Engineer: The target is a GIY-YIG domain-containing protein from Chlorobium phaeobacteroides.

Target sequence: METSESTGPCSLYILYSEEADRYNAGISRDPYRRLVFHNSMERGFTSRYRPWKLLYVKEYPSRIEAQRAEKKVKSWKSRKMTEKVIKGELSV

Starting minibinder: MSEEEREKLADYVWELPDRIMNLIEDIEAIIKQSGAEGAKELLRILSEVLGLLFNILAAVENGDPDKLREYKKKLKKLIKKAIEERKRIEAENQ

Folding the sequences together gives this model.
Amino acid sequence: METSESTGPCSLYILYSEEADRYNAGISRDPYRRLVFHNSMERGFTSRYRPWKLLYVKEYPSRIEAQRAEKKVKSWKSRKMTEKVIKGELSV
Amino acid sequence: MSEEEREKLADYVWELPDRIMNLIEDIEAIIKQSGAEGAKELLRILSEVLGLLFNILAAVENGDPDKLREYKKKLKKLIKKAIEERKRIEAENQ
């Protein structure tokens, strides 16, 4: 398997914590592994929000493109806009 | 520390471990594509940084300034080591 000139595709993901009623957006080359990482943290602030649910994943051809989408979502600072992305009503 | 300042600190401290995992993933991808054996030591160092960062997060939450100071000192040393290791890899693997 030969790779492109980049280090490969990267995804925007959005997690949700029912305990905190909170969304967190991030990027990862393996969002399912990242979900496990966040759910396995034994200590620290994020452990109180477990379990996290993975509600949204969108793959981009590169990390740079995923970062742009992540910054866009975070810049809104808006639950409603984040929820629109999750529902497919707003494209990033 | 106000409640608002505590929330902002918690948001920042949440994002830092996530960003370290992004760097680990990038290095793993490079190793997989190129078989860069020297990058394995850098990956090990970054995994130690991640573990120490969780300790720092716990010390902040528990209000333990002695452990926070200890862990921050260790973190500075590890980051310096990671930078040096990356430079060594770049010099060797043109």
């Amino acid at each position: 398997m030969e790779t492109s000139e980049s280090t490969g595709p990267c995804s925007l993901y959005i997690l949700y914590s029912e305990e905190a009623d909170r969304y967190n957006a991030g990027i990862s080359r393996d969002p399912y592994r990242r979900l496990v990482f966040h759910n396995s943290m034994e200590r620290g602030f994020t452990s109180r929000y477990r379990p996290w649910k993975l509600l949204y994943v969108k793959e981009y051809p590169s990390r740079i493109e995923a970062q742009r989408a992540e910054k866009k979502v975070k810049s809104w600072k808006s639950r409603k806009m984040t929820e629109k992305v999750i529902k497919g009503e707003l494209s990033v | 520390m106000s409640e608002e300042e505590r929330e902002k600190l918690a948001d920042y401290v949440w994002e830092l471990p996530d960003r370290i995992m992004n760097l680990i993933e990038d290095i793993e991808a490079i190793i997989k594509q190129s078989g860069a054996e020297g990058a394995k030591e850098l990956l090990r160092i970054l995994s130690e940084v991640l573990g120490l960062l969780f300790n720092i997060l716990a010390a902040v939450e528990n209000g333990d300034p002695d452990k926070l100071r200890e862990y921050k000192k260790k973190l500075k040393k590890l980051i310096k080591k990671a930078i040096e290791e990356r430079k060594r890899i770049e010099a060797e693997n043109q």

Analyst: Every structure and binding outcome here is a computed prediction, untested by experiment.

Engineer: What does W14F/M21L do in the binder's first helix?

Analyst: Predicted affinity is about the same, so neither swap is kept. The smaller ring at 14 leaves the target's N24 and H38 for R22, T46 and Y49, still touching W52. Leucine lies against the target's R34 and F37 as methionine does, minus a backbone hydrogen bond.

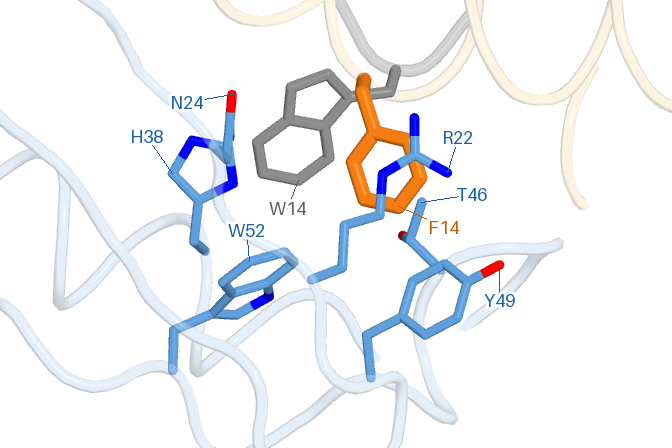
W14F among target R22, N24, H38, T46, Y49 and W52, with the old side chain gray, the new one orange and target residues blue. Throughout, dashed lines are the polar contacts of just the one model drawn; the text goes by what most predictions agree on, which may be fewer bonds.

Engineer: And P17Y/Q33E, on the same helix?

Analyst: The pair is predicted to impair binding and is dropped. Originally, P17 rests on the target's F37 and Q33 hydrogen-bonds to the backbone of target T7. The candidate cannot be placed reliably, and either swap could be responsible.

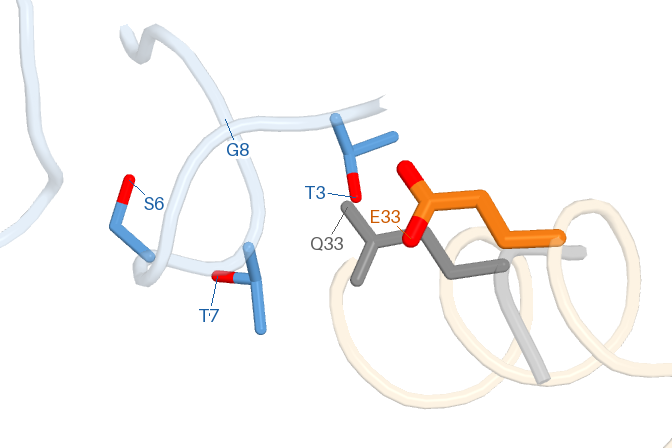
Q33E, overlaid on the earlier pose, near target T3, S6, T7 and G8.

Engineer: What about W14F/E61Y, reaching into the second helix?

Analyst: Predicted binding is essentially unchanged, and the starting design stays. Tyrosine reaches the target's F45, where glutamate only grazes G44. F14 meets the target's T46 and Y49 but gives up N24, H38 and W52, so gains and losses may cancel.

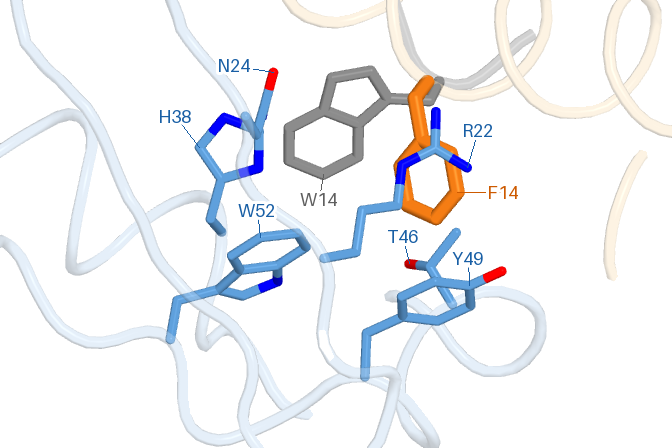
W14F beside target R22, N24, H38, T46, Y49 and W52.

Engineer: How does N22P/Q33M/L57F/A58R fare?

Analyst: Predicted affinity is much lower, with no dependable pose, so it is discarded. The swaps remove the side chains that hydrogen-bond to the target's R34 and T7, and add bulk near its G44 and R43. Proline could also distort the first helix.

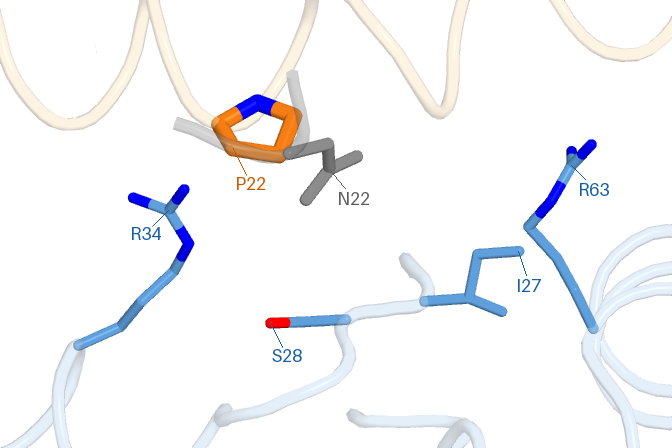
N22P near target I27, S28, R34 and R63.

Engineer: What happens with E28P/L57V?

Analyst: This candidate is predicted to impair binding and is set aside. Its placement is uncertain. E28P removes a salt bridge to the target's R33 and puts proline within a helix, which seems costlier than trimming L57, a residue that only brushes target G44.

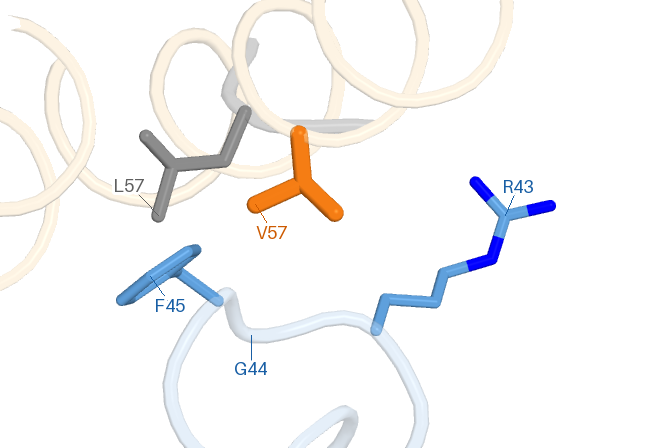
L57V near target R43, G44 and F45.

Engineer: And M21L/L50K?

Analyst: Predicted affinity is higher, making this the working design. L21 keeps methionine's packing with the target's R34 and F37, while K50 lets go of F37. The binder repositions, bringing W14 against target R22 and E61 against R43. That rearrangement may matter more than either new side chain's own contacts.

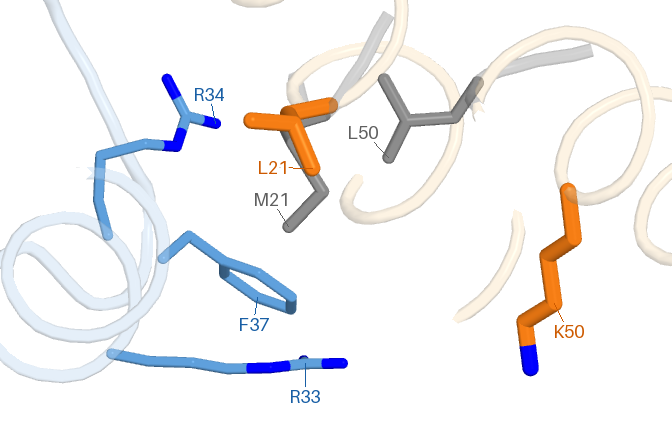
M21L/L50K with target R33, R34 and F37.

Engineer: What does W14F/E61Y do on this background?

Analyst: It is predicted to improve binding greatly, and both swaps join the working design. W14 sits against the target's R22, T46 and W52; after another repositioning, F14 nestles among Y13, L15, N24, A25, H38 and W52, a largely hydrophobic spot suited to a plain ring. Y61 gives up glutamate's salt bridge to target R43 but keeps the packing and gains a backbone hydrogen bond with F45. The binder's E7 also pairs with target R22. This pair was neutral earlier, so its value apparently depends on M21L/L50K.

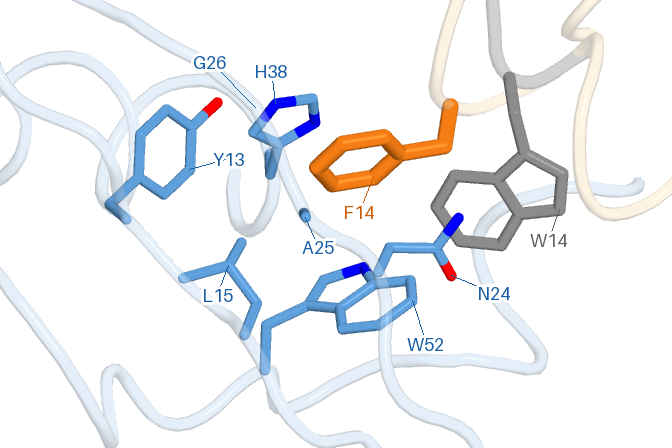
W14F among target Y13, L15, N24, A25, H38 and W52.

Engineer: How about E7Q/N22Q/V60I/R86T?

Analyst: Predicted affinity drops sharply, and the working design stands. Glutamine cancels the charge E7 offers the target's R22 and lengthens N22, which hydrogen-bonds to target I27 and R34. V60 normally contacts the target's M41 and T46, and R86 skims S4. Without a trustworthy pose, the cause is unresolved.

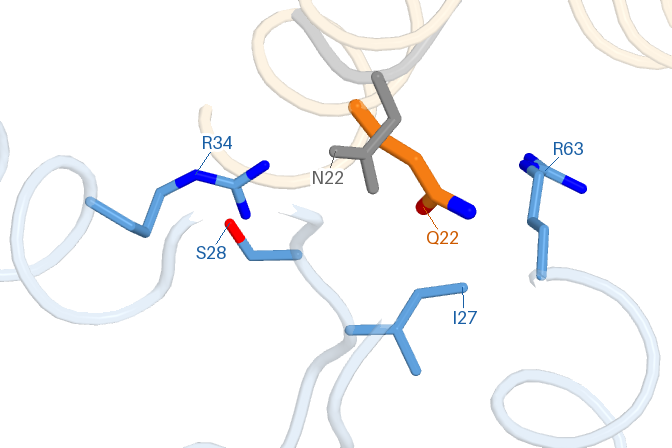
N22Q near target I27, S28, R34 and R63.

Engineer: And V13Q/F14K/D26Y/I79F?

Analyst: These swaps are predicted to impair binding severely, yield no reliable pose and are dropped. Polar side chains replace V13, which lies against the target's F45 and T46, and the enclosed F14; burying lysine there is probably expensive. D26Y also removes a salt bridge to target R63, and I79F enlarges the residue touching target M1.

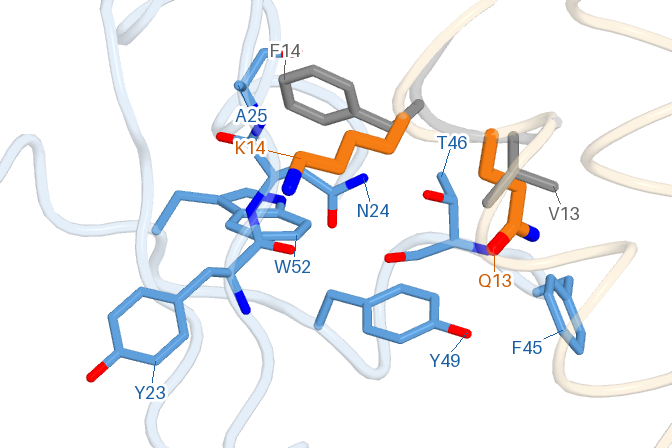
F14K/V13Q, overlaid on the earlier pose, near target N24, F45, T46, Y49 and W52.

Engineer: What comes of E15S/D26E?

Analyst: Much lower predicted affinity, so neither is kept. Serine loses glutamate's slight contact with the target's K74. E26 retains the salt bridge to target R63 and adds R29, but the binder moves, separating E7 from target R22 and F14 from target Y13 and L15. An added salt bridge need not mean a better interface.

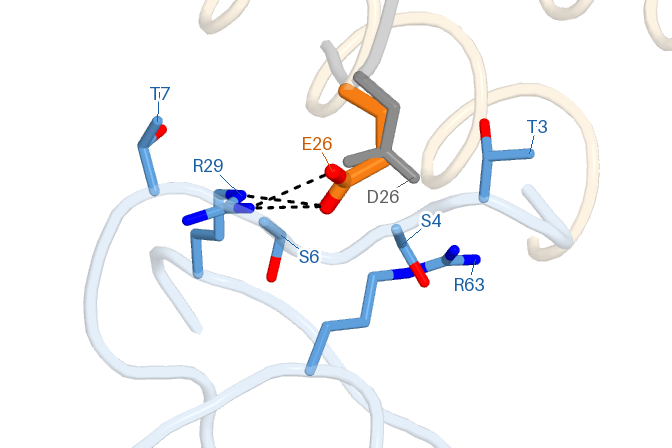
D26E near target T3, R29 and R63.

Engineer: What about E7D/R19W?

Analyst: Predicted affinity is far lower, and the candidate, which has no clear pose, is dropped. Tryptophan removes a positive charge close to the target's K74 but adds considerable bulk, while aspartate shortens the acid paired with target R22. Which matters is unclear.

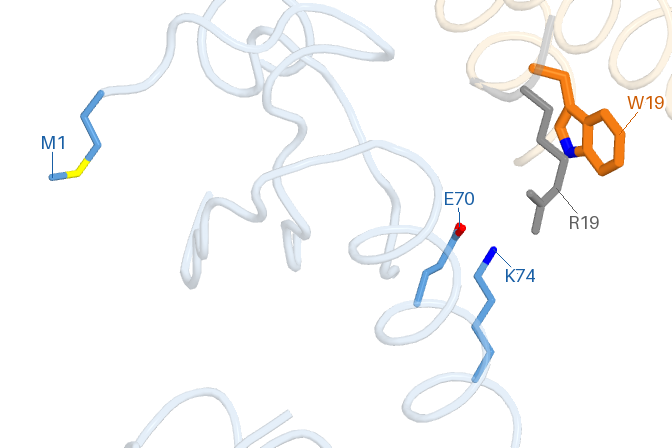
R19W near target M1, E70 and K74.

Engineer: And V13I/Q33E?

Analyst: Together they are predicted to impair binding greatly, so the working design stays. Isoleucine keeps valine's contact with the target's F45 but loses T46. Residue 33 stays peripheral, near target S6, while the binder's N22 and E25 lose contact with target R63. These modest changes don't fully explain the drop.

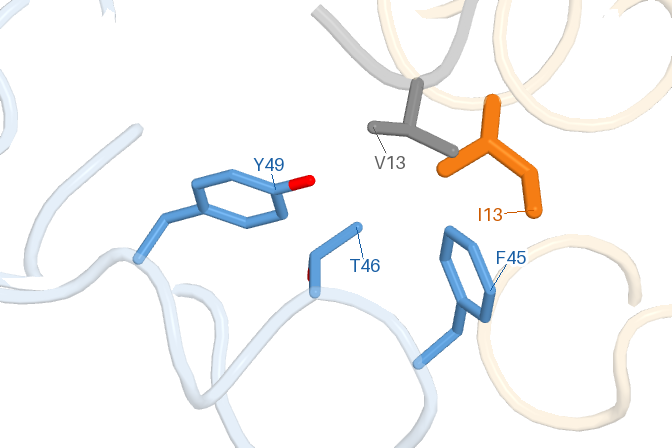
V13I beside target F45, T46 and Y49.

Engineer: How does N22Q/I79R do?

Analyst: Predicted affinity falls steeply, and it is not adopted. Glutamine touches the target's I27 but loses asparagine's hydrogen bonds to that backbone and to R34, suggesting length matters. R79, on the third helix, still meets target M1 but brings a positive charge near R63, which probably repels it.

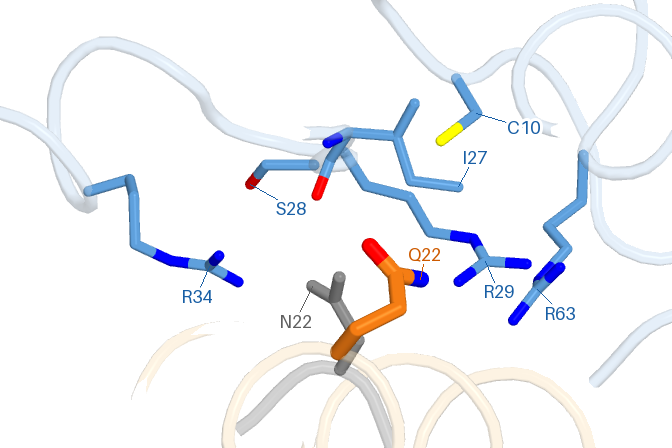
N22Q among target I27, S28, R29, R34 and R63.

Engineer: What about E7D/V13L?

Analyst: It is predicted to impair binding heavily and is discarded. D7 preserves the salt bridge to the target's R22. Leucine, like isoleucine, holds target F45 but loses T46, and the binder's L9 slips off F45 too. Valine's size may suit this spot, though no candidate changes it alone.

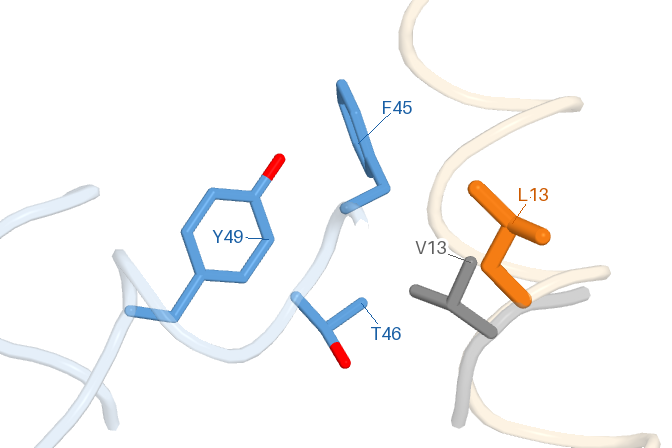
V13L beside target F45, T46 and Y49.

Engineer: And E15S/R86T?

Analyst: Predicted affinity is again much lower, and neither carries forward. Serine abandons the target's K74, and residue 86 goes from grazing target S4 to grazing M1. The binder resettles, with V13 leaving target F45. The swapped residues' faint contacts hardly account for so large an effect.

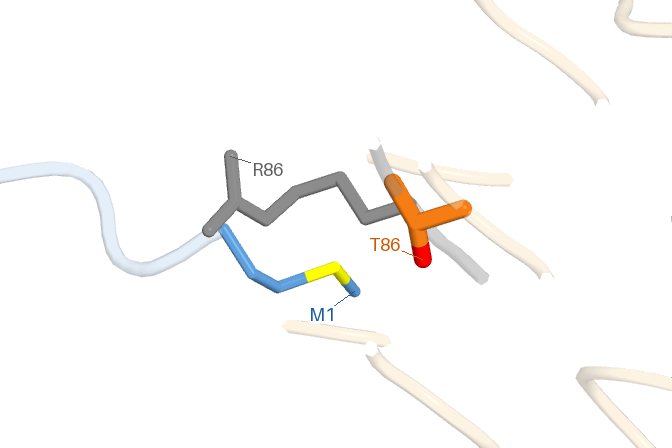
R86T near target M1, with the old binder overlaid on the new pose.

Engineer: What does I79F/R86P do in the third helix?

Analyst: It is predicted to impair binding substantially, so it is left behind. I79's packing with the target's M1 and R86's light touch on S4 both vanish. Proline may disturb the helix, and in the altered pose the binder's D18 loses a backbone hydrogen bond with target R34.

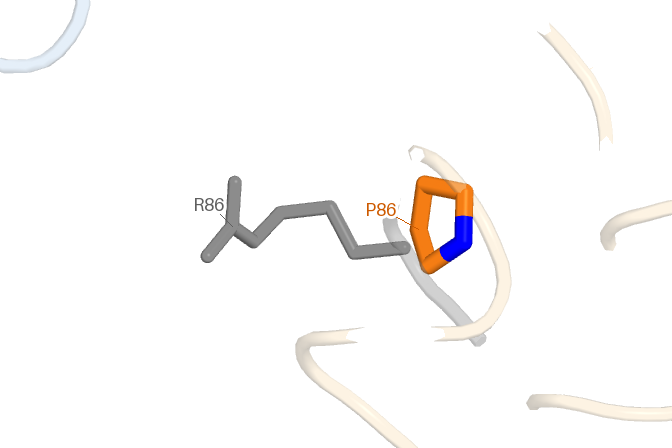
R86P, with the old binder overlaid on the new pose and no target residue close enough to draw.

Engineer: How about A10Y/D18N/L21F/A39G?

Analyst: Predicted affinity is far lower, and the working design holds. Y10 extends alanine's contact with the target's R22 to Y49 and N24. However, N18 trades the salt bridge to target R34 and hydrogen bond to Y13 for hydrogen bonds to R34 and H38. F21 keeps only target F37, and residue 39 stays outside the interface. Loosening the hold on R34 is a plausible cause.

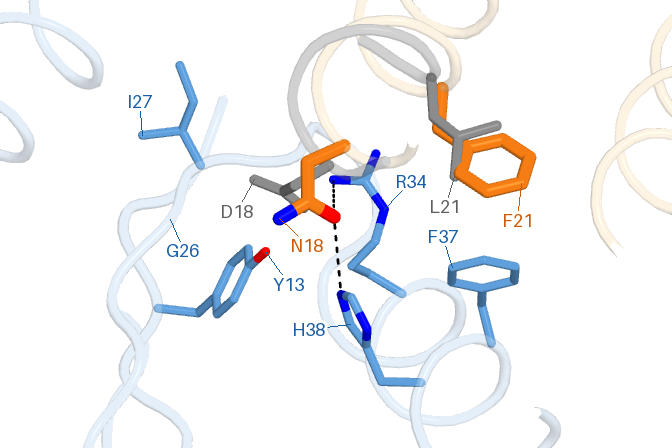
D18N/L21F with target Y13, R34, F37 and H38.

Engineer: And E7D/A10Y/D18N/L21F?

Analyst: This too is predicted to impair binding severely and is dropped. The swaps alter E7 and A10, which face the target's R22, and D18 and L21, which hold its R34. No credible pose emerges, but A39G is evidently not needed for such a decline.

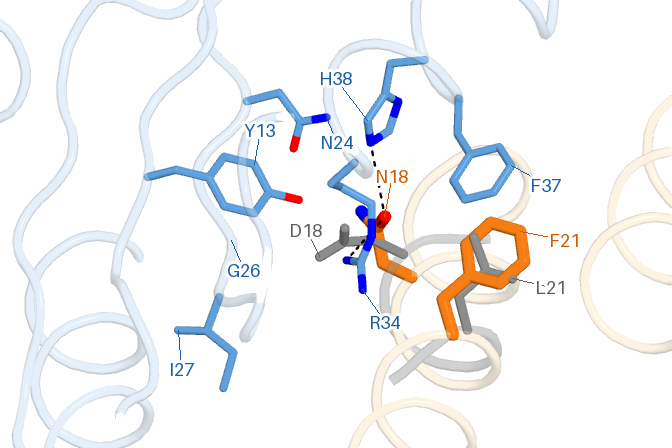
D18N/L21F near target Y13, N24, R34, F37 and H38.

Engineer: What happens with M1Q/P17Y/N55D/Y61Q?

Analyst: Predicted affinity is higher, and all the swaps enter the working design. Where proline touches only the target's F37, Y17 spreads across F37, H38 and E42, and it may steady the helix. Q61 keeps target R43 but releases G44 and F45; binder residues 1 and 55 remain off the interface. E3 gains a salt bridge to target R48, and F14 moves from target Y13 and L15 to T46 and Y49, so its earlier seat seems dispensable. Y17 is an appealing explanation, but it is not isolated, and it fared differently alongside Q33E in the starting design.

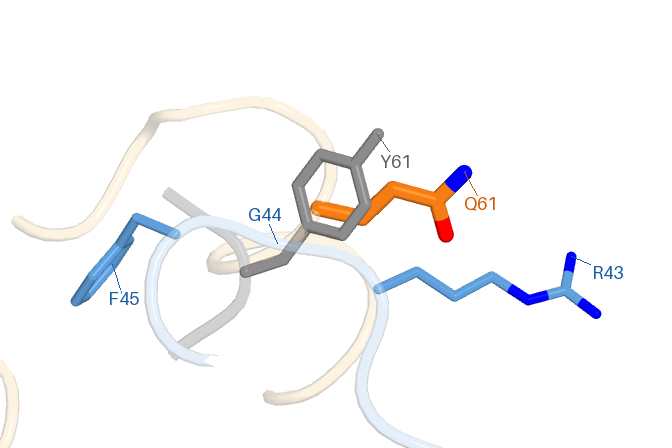
Y61Q beside target R43, G44 and F45.

Engineer: Which design comes out best overall?

Analyst: That last candidate, which differs from the start by M1Q/W14F/P17Y/M21L/L50K/N55D/E61Q. Its predicted affinity is much higher than the starting design's, and its interface is confidently modelled.

Final sequence: QSEEEREKLADYVFELYDRILNLIEDIEAIIKQSGAEGAKELLRILSEVKGLLFDILAAVQNGDPDKLREYKKKLKKLIKKAIEERKRIEAENQ

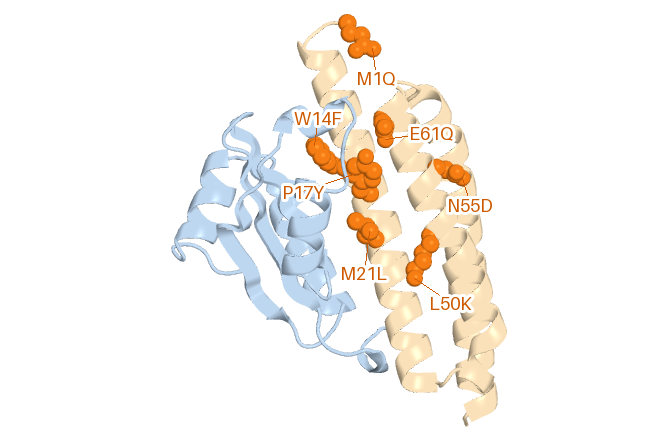
The whole final complex, with the target pale blue, the binder pale orange and side chains that differ from the start as orange spheres.

Engineer: What does this target want from a binder?

Analyst: The predictions favor a long first helix with a nonpolar core flanked by acids. In the core, the binder's L9 and compact V13 meet the target's F45, aromatic F14 lies against R22, T46, Y49 and W52, Y17 covers F37 and H38, and L21 meets R34 and F37. From the second helix, hydrophobic L53, L57 and V60 extend this patch over the target's F37, M41 and F45.

The acids answer the target's positive charges: binder E3, E7 and D11 pair with target R48 or R22, E15 with K74, D18 and E25 with R34, D26 with R29 and R63, and E28 with R33. A short amide at binder position 22 adds a hydrogen bond to target R34.

The predictions disfavor candidates that neutralize these acids, enlarge V13 or N22, put a charge at 14, bring arginine near the target's R63, or introduce proline into a helix. Since the swaps all come in groups, these are tendencies, and the same swap can fare differently once the binder sits differently.